# A nanobody against an actinomycete acyl carrier protein

The starting design is a 119-residue nanobody that sits against a helical face of its target, an acyl carrier protein from Actinomycetes. The structures and binding effects described here come from computation, and none has been measured.

Target sequence: MSTDVATAAETVRRIWTEVLGDAPGNGAGATFFESGGESITATRLVIRIEEELGAEIEVGDIFEEDPTLESLVRLVGARSGGSEVTP

Starting nanobody: EVQLVESGGGLVQPGGSLRLSCAASGRTDLIDYMGWFRQAPGQEREFVALISLRGGYTDYSDSAKGRFTISRDNAKNTVYLQMNSLKPEDTGVYFCAAFVSVEGGQLYWGQGTQVTVSS

Structure prediction before any mutation:
Amino acid sequence: MSTDVATAAETVRRIWTEVLGDAPGNGAGATFFESGGESITATRLVIRIEEELGAEIEVGDIFEEDPTLESLVRLVGARSGGSEVTP
Amino acid sequence: EVQLVESGGGLVQPGGSLRLSCAASGRTDLIDYMGWFRQAPGQEREFVALISLRGGYTDYSDSAKGRFTISRDNAKNTVYLQMNSLKPEDTGVYFCAAFVSVEGGQLYWGQGTQVTVSS
């Protein structure tokens, strides 16, 4: 198990909570839009994720996927860990 | 502590072009990203474009891709939105936004500039 994965998940959860504000945590199964997300909060998520984790998530990814927190964690992991490990 | 002033809006025919500007003042050294959102009457603000001021990152909504280009002039603390091939559905008030990444993050808005695409 990589500590980078656990740290990324913790970071994404914190960012989600800070950005979506009024519905932290109780939306564990709720999607972005169900948690009150919209264009502004999607942009804040993307910015924070790019800054703190280097993962290039686009606003369009958020709108198309309408992720839950857990699926966002997976998406971020996929974008940040793609070719990190070479032979 | 950040102020934003948009300009460049107006009335244009379908297929036309406009260039919006957003000049930032105040603590501009704290701004990490700037972007554009738009709002049609009765609608929520919709993301249009985002640019980092310190890196090479840009992002566009699906409706903007291929038609709009966001750019920056850091010496003037200004971002631009070049809007080409305008359509009636692009009509709305265009707001500039600045994102400051100081602890907790801060979002600043301009007052908006009207874009009307109509015959």

Numbering runs sequentially along each chain rather than by an antibody scheme. Target residues are marked as such, and all others belong to the nanobody.

Framework residues F37 and W109 lie against target I40, while F47 hydrogen-bonds through the backbone to target S39. L50 in CDR2 and F99 in CDR3 cover target T43 and I47, and Y33 in CDR1 also meets target I47. Around this patch the target is acidic, and D32, D59 and D62 sit near like charges on target E51, E58 and E64, respectively.

## The helix face and its adjoining loop

The first variant combines Y57G and S101Q. Y57, in CDR2, rests on target V46 and hydrogen-bonds to the backbone of target I57, while S101, in CDR3, hydrogen-bonds to target E51. With both mutations in place, predicted binding is far weaker than for the starting design. No reliable pose emerges. Glycine removes the whole side chain at 57, a plausible cost, but glutamine may share the blame.

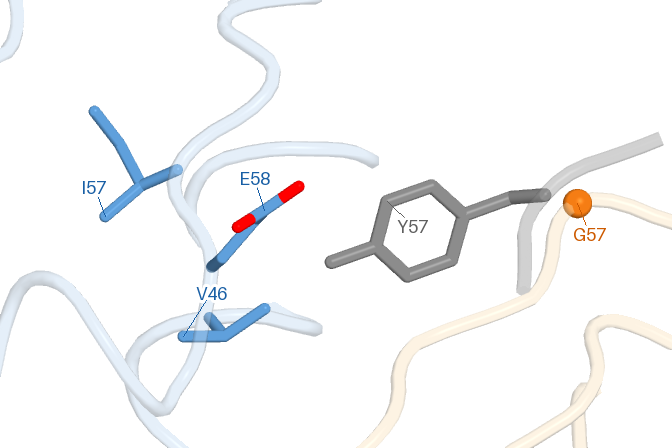
Y57G overlaid on the earlier pose near target V46, I57 and E58, with the old side chain gray, the new one orange and target residues blue. In every panel, a dashed line is a polar contact in that particular model; a bond that most other predictions lack is treated as absent in the text.

Next come Y33L and F99L. Both original rings lie against target I47, and Y33 also touches target E51 and hydrogen-bonds to target E50. Computed ranking places this variant far below the starting design. Its position on the target is uncertain. Leucine is hydrophobic, but it may be too small to replace these rings and cannot make tyrosine's hydrogen bond.

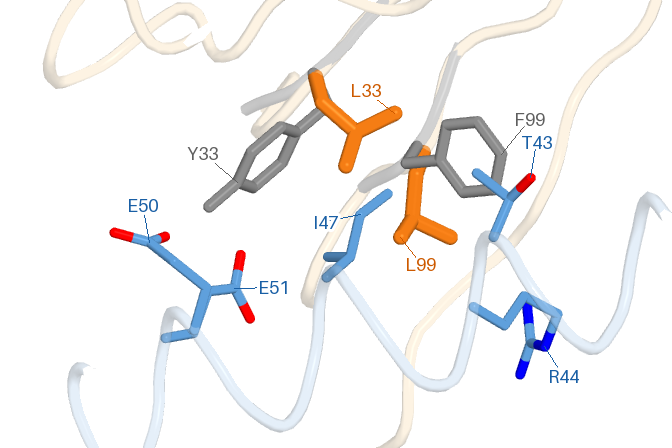
Y33L and F99L overlaid on the earlier pose near target T43, I47, E50 and E51.

Y33R replaces the same tyrosine, now alongside D59E. In CDR2, D59 touches target E58 and hydrogen-bonds to the backbone of target V59. Given this pair, the model expects diminished binding. It cannot place the nanobody with confidence. Arginine suits the nearby acids in principle but gives up the ring, while glutamate keeps an unfavorable charge and changes its reach.

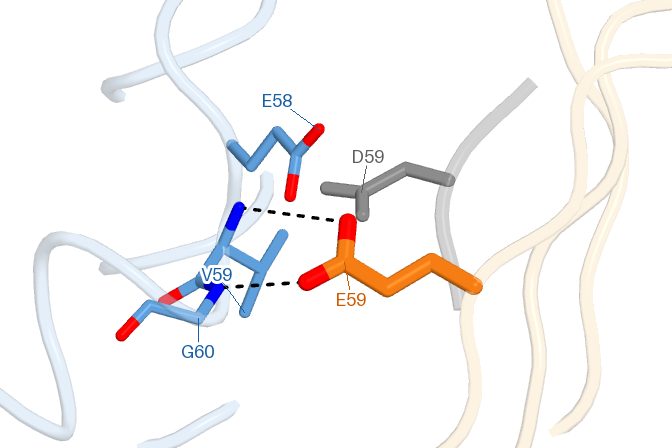
D59E beside target E58, V59 and G60.

Y57W and S101R put larger residues at the contacts with target V46 and I57 and with target E51. Adding them should make binding much weaker, by prediction. Again there is no dependable pose, so crowding is only a guess. The starting design remains the best so far.

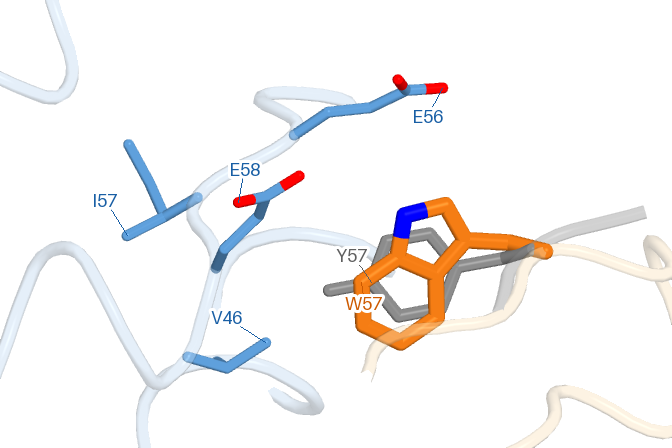
Y57W overlaid on the earlier pose near target V46, E56, I57 and E58.

Another variant pairs G56T, at a CDR2 position without steady target contact, with Y57R, which replaces the ring on target V46. Next to the starting design, it is predicted to bind better, and both mutations are carried forward. R57 keeps the hydrogen bond to the backbone of target I57 and forms a salt bridge with target E50. Charge complementarity is a likely reason, although T56, still without steady contact, could influence the loop's shape.

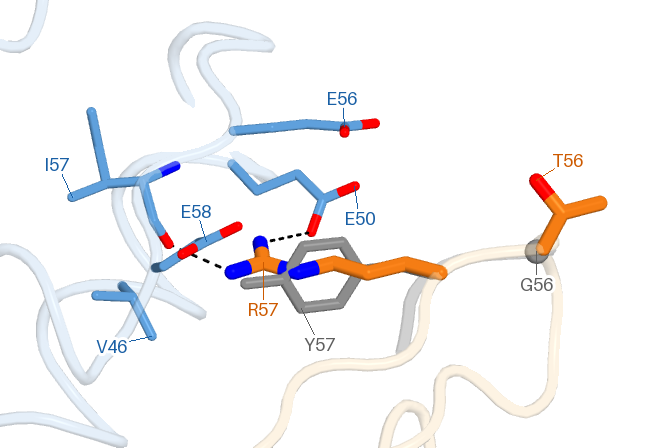
G56T and Y57R near target V46, E50, E56 and I57.

## The rim around target R44 and E58

L107D changes a CDR3 leucine that only grazes target I40 and R44. With it in place, predicted binding is about the same as for the best design so far, and leucine stays. D107 does form a salt bridge with target R44. The cost of taking water away from the charges may cancel the gain.

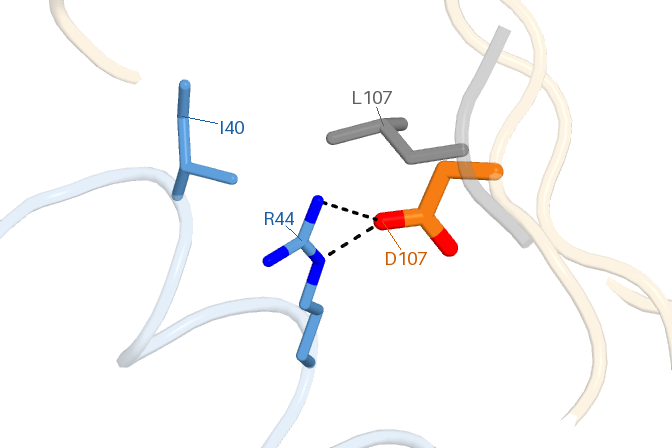
L107D beside target I40 and R44.

R57Y removes the arginine paired with target E50, while D59E lengthens the acid next to target E58. Computed ranking puts this variant far below the best design so far. No trustworthy pose is found. Losing the salt bridge probably hurts, but D59E has now appeared in both a weaker and a much weaker prediction and is also suspect.

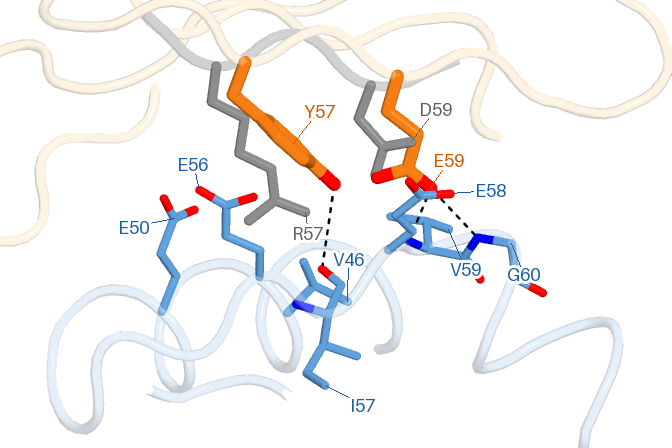
R57Y and D59E near target E50, E56, I57, E58 and V59.

D32N neutralizes the CDR1 aspartate that touches target E51, and G105L adds a side chain where CDR3 merely brushes target R44. Given these mutations, the model expects improved binding, and both are kept. N32 hydrogen-bonds to target E51. L105 lies across target R44, I47 and R48 and makes a backbone hydrogen bond to target R44, although F99 loses a contact with that residue. Relieved repulsion and added packing could each contribute, since the carbon stems of arginines offer leucine a nonpolar surface.

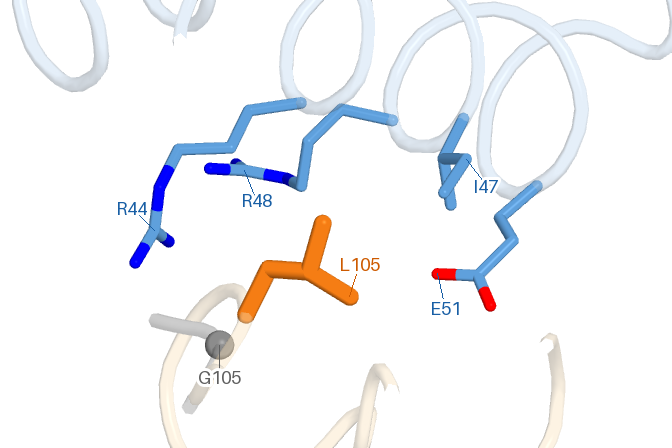
G105L beside target R44, I47, R48 and E51.

## Around target I47 and E51

Y33W and F99L change the rings flanking target I47, where Y33 also hydrogen-bonds to target E50 and F99 covers target T43. Adding them should make predicted binding much weaker. W33 touches target I47 and E50 without a hydrogen bond, and L99 no longer reaches target T43. R57 gains contact with target E56, but L105 loses its backbone hydrogen bond. A poorly filled center could explain the loss, though the two mutations cannot be separated here.

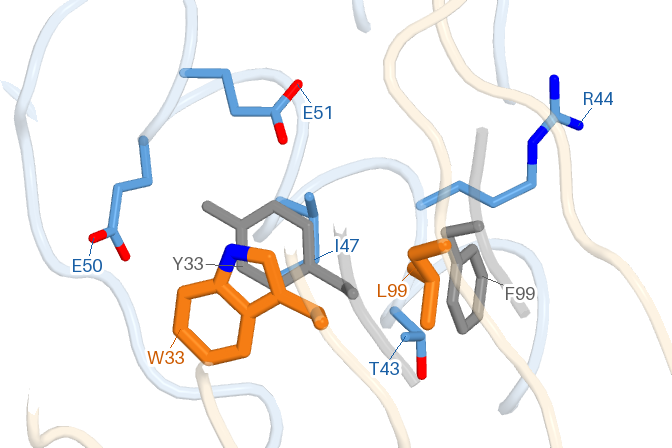
Y33W and F99L near target T43, R44, I47, E50 and E51.

S101L, on its own, replaces the serine that hydrogen-bonds to target E51. Next to the best design so far, this variant is predicted to bind better, and it is carried forward. L101 packs against target E51, and Y33 now hydrogen-bonds to that glutamate. Leucine probably covers the carbon portion of the side chain while its neighbor satisfies the charged tip.

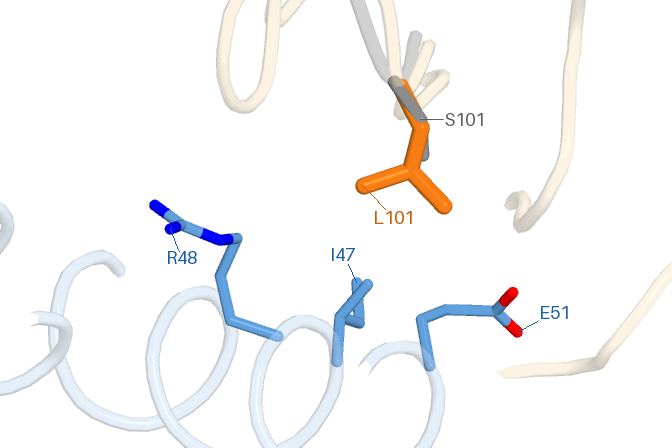
S101L beside target I47, R48 and E51.

Y33L and F99H alter the tyrosine contacting target I47 and E51 and the phenylalanine on target T43 and I47. With these in place, predicted binding is far weaker than for the best design so far. The pose is unresolved. Leucine cannot supply the hydrogen bond to target E51, and histidine is probably too small and polar for this patch.

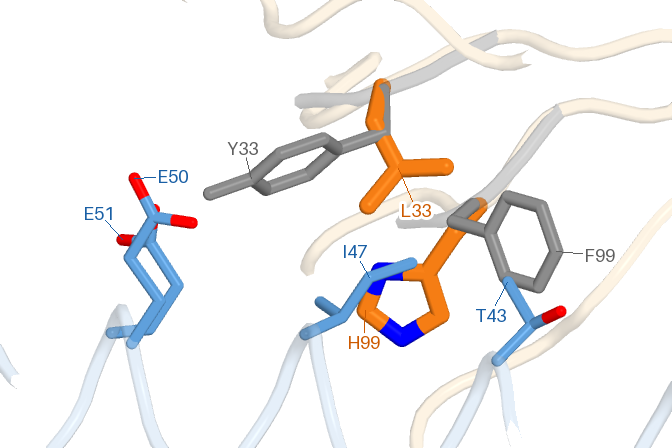
Y33L and F99H overlaid on the earlier pose near target T43, I47, E50 and E51.

## The charged edges and the patch between them

R57K and L105I are both conservative mutations. R57 at this stage forms salt bridges with target E50 and E56, and L105 spans target R44, I47 and R48. Computed ranking places the variant below the best design so far. I105 keeps leucine's contacts, whereas K57 engages target E50 and the backbone of target I57 but loses target E56. That points toward the lysine, although isoleucine may fit less well too.

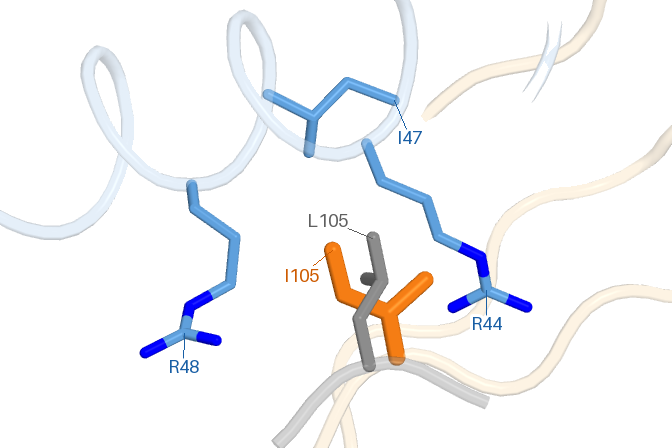
L105I beside target R44, I47 and R48.

R57K next appears with Y33F, which removes the hydroxyl from the tyrosine hydrogen-bonded to target E51. Given this pair, the model expects diminished binding. F33 still rests on target I47 and E51 but makes no hydrogen bond, and K57 again misses target E56. Arginine's broad, forked tip seems better suited than lysine's to spanning the acids, and the lost hydroxyl may add to the cost.

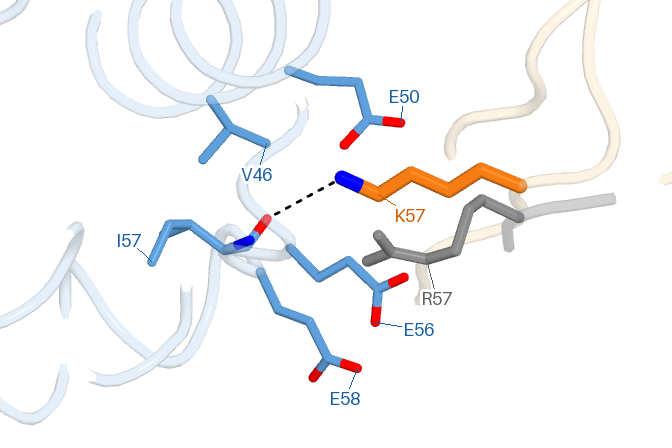
R57K near target E50, E56 and I57.

L50D and L101H replace the leucine on target T43 and I47 and the leucine on target E51. Adding them should make binding much weaker, according to the model. No convincing pose results. Burying an aspartate against a largely nonpolar patch is likely costly, though histidine's part is unknown.

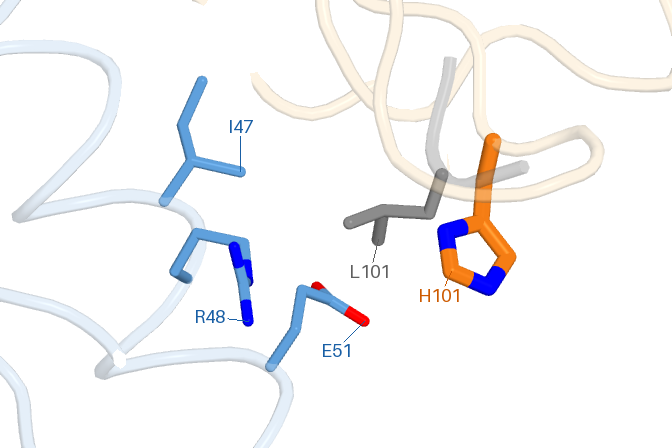
L101H overlaid on the earlier pose near target I47, R48 and E51.

L50A shortens that same leucine over target T43 and I47, while L107V trims the one lightly touching target I40 and R44. Next to the best design so far, the variant is predicted to bind far worse. A50 makes no steady target contact. V107 and F99 meet target R44 and N32 gains a hydrogen bond to target E51, but Y33 loses hold of that glutamate and L105 loses its backbone hydrogen bond. Since position 107 tolerated aspartate, a gap at 50 is the likelier cause.

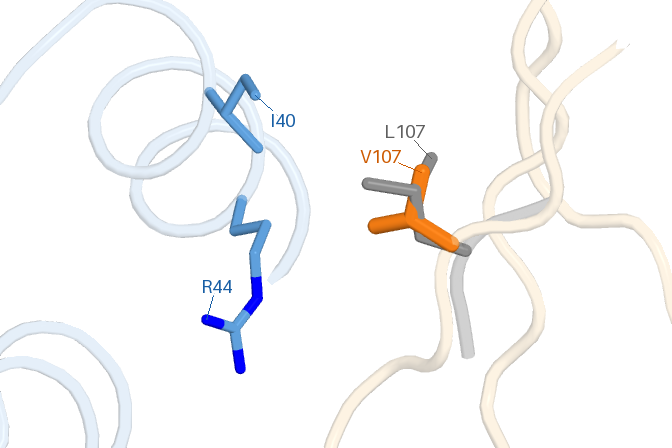
L107V beside target I40 and R44.

## CDR1 and the neighboring loops

Y33W, at the tyrosine contacting target I47 and E51, now comes with L53I, at a CDR2 position without steady target contact. With both in place, predicted binding is stronger than for the best design so far, and both are kept. W33 lies against target I47 and E50 and hydrogen-bonds to target E51, while I53 still has no steady contact. The larger ring probably adds packing while retaining a donor. The earlier loss with Y33W may therefore reflect F99L, although other positions differ too.

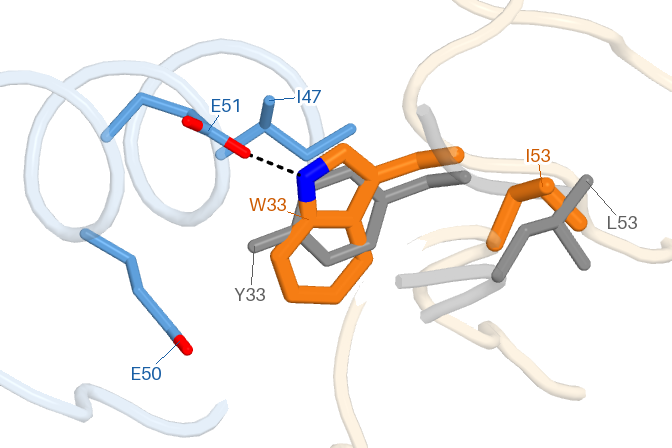
Y33W and L53I near target I47, E50 and E51.

R57K and L101N change the arginine engaging target E50, E56 and I57 and the leucine covering target E51. Computed ranking puts this variant below the best design so far. K57 retains only the salt bridge to target E50, and N101 scarcely reaches target E51. Both losses plausibly matter.

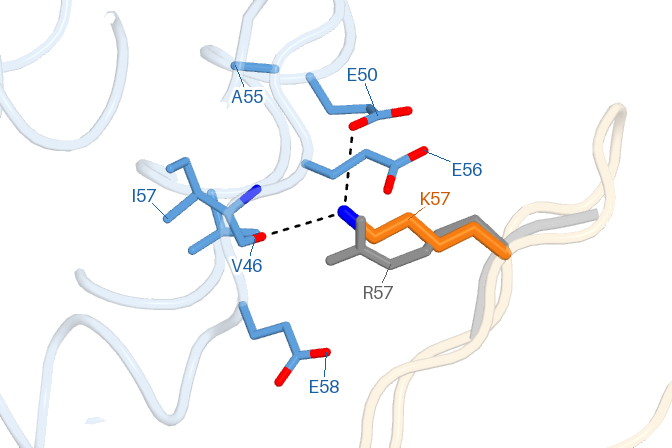
R57K near target E50, E56 and I57.

W33Y restores tyrosine in place of the tryptophan on target I47, E50 and E51, and L107D replaces the leucine now resting on target R44. Given these mutations, the model expects diminished binding. Yet Y33 hydrogen-bonds to target E50 and E51, and D107 pairs with target R44. Because L107D was neutral in an earlier design, the result suggests that tryptophan's broad surface is worth more than extra polar contacts.

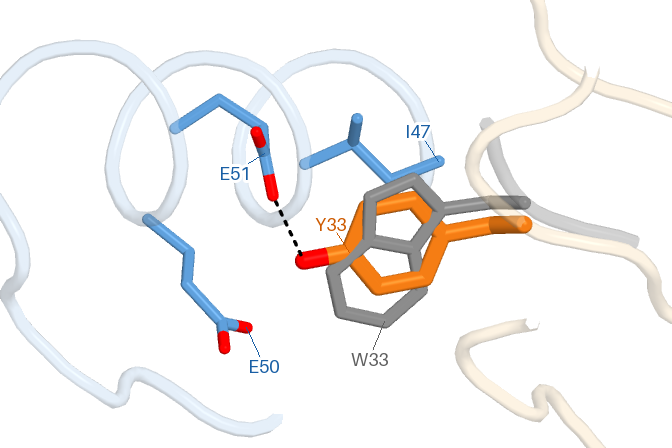
W33Y beside target I47, E50 and E51.

L101I and L107K replace the leucines on target E51 and R44, respectively. Adding them should make predicted binding much weaker. The nanobody adopts a different pose, with I101 on target F33 and K107 touching target E64 and hydrogen-bonding to its backbone. Repulsion between lysine and target R44 may disfavor the original arrangement, but isoleucine's branching could also contribute.

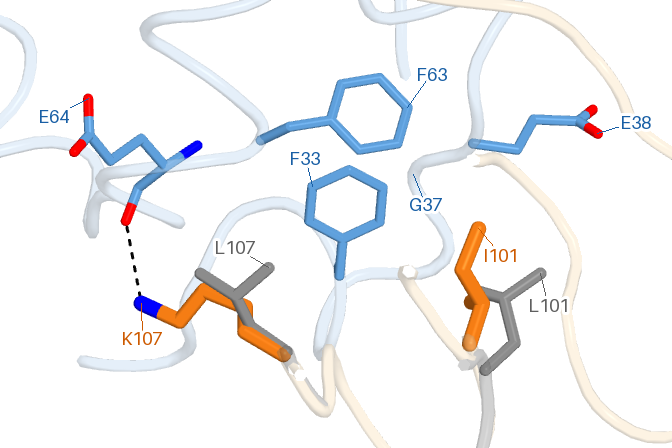
L101I and L107K near target F33, E38, F63 and E64, with the earlier binder laid onto the variant's pose.

## What the target wants

The best design overall carries D32N, Y33W, L53I, G56T, Y57R, S101L and G105L. Its modelled interface is confident, and its predicted binding is far better than that of the starting design.

Final nanobody: EVQLVESGGGLVQPGGSLRLSCAASGRTDLINWMGWFRQAPGQEREFVALISIRGTRTDYSDSAKGRFTISRDNAKNTVYLQMNSLKPEDTGVYFCAAFVLVEGLQLYWGQGTQVTVSS

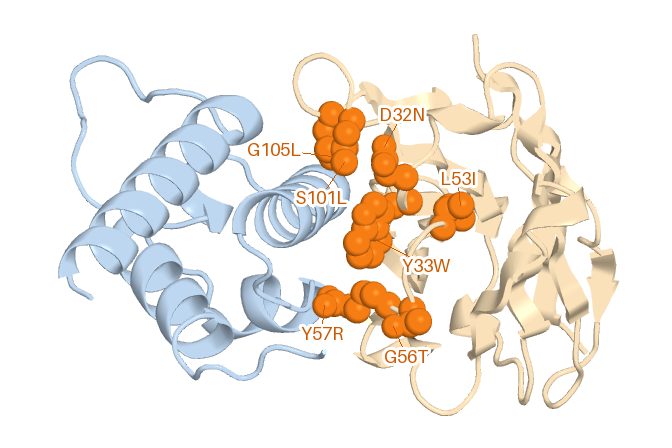
The final complex, with the target pale blue, the nanobody pale orange and the side chains that differ from the start as orange spheres.

The predictions favor a well-filled hydrophobic center over target T43 and I47, with leucine at 50, phenylalanine at 99 and, at 33, a large ring that can donate a hydrogen bond, preferably tryptophan. Framework residues F37, F47 and W109 extend the interface toward target S39 and I40, though no variant tests them.

At the rim, they favor arginine at 57 to span target E50 and E56, and leucines at 101 and 105 to cover the carbon portions of target E51, R44 and R48. Neutral asparagine at 32 appears to suit the acidic surroundings. Position 107 accepts leucine or aspartate, and T56 and I53 have no demonstrated role of their own.

The predictions argue against smaller or more polar residues in the center, lysine at 57 or 107, and glutamate at 59, although each of these was tried only alongside another mutation.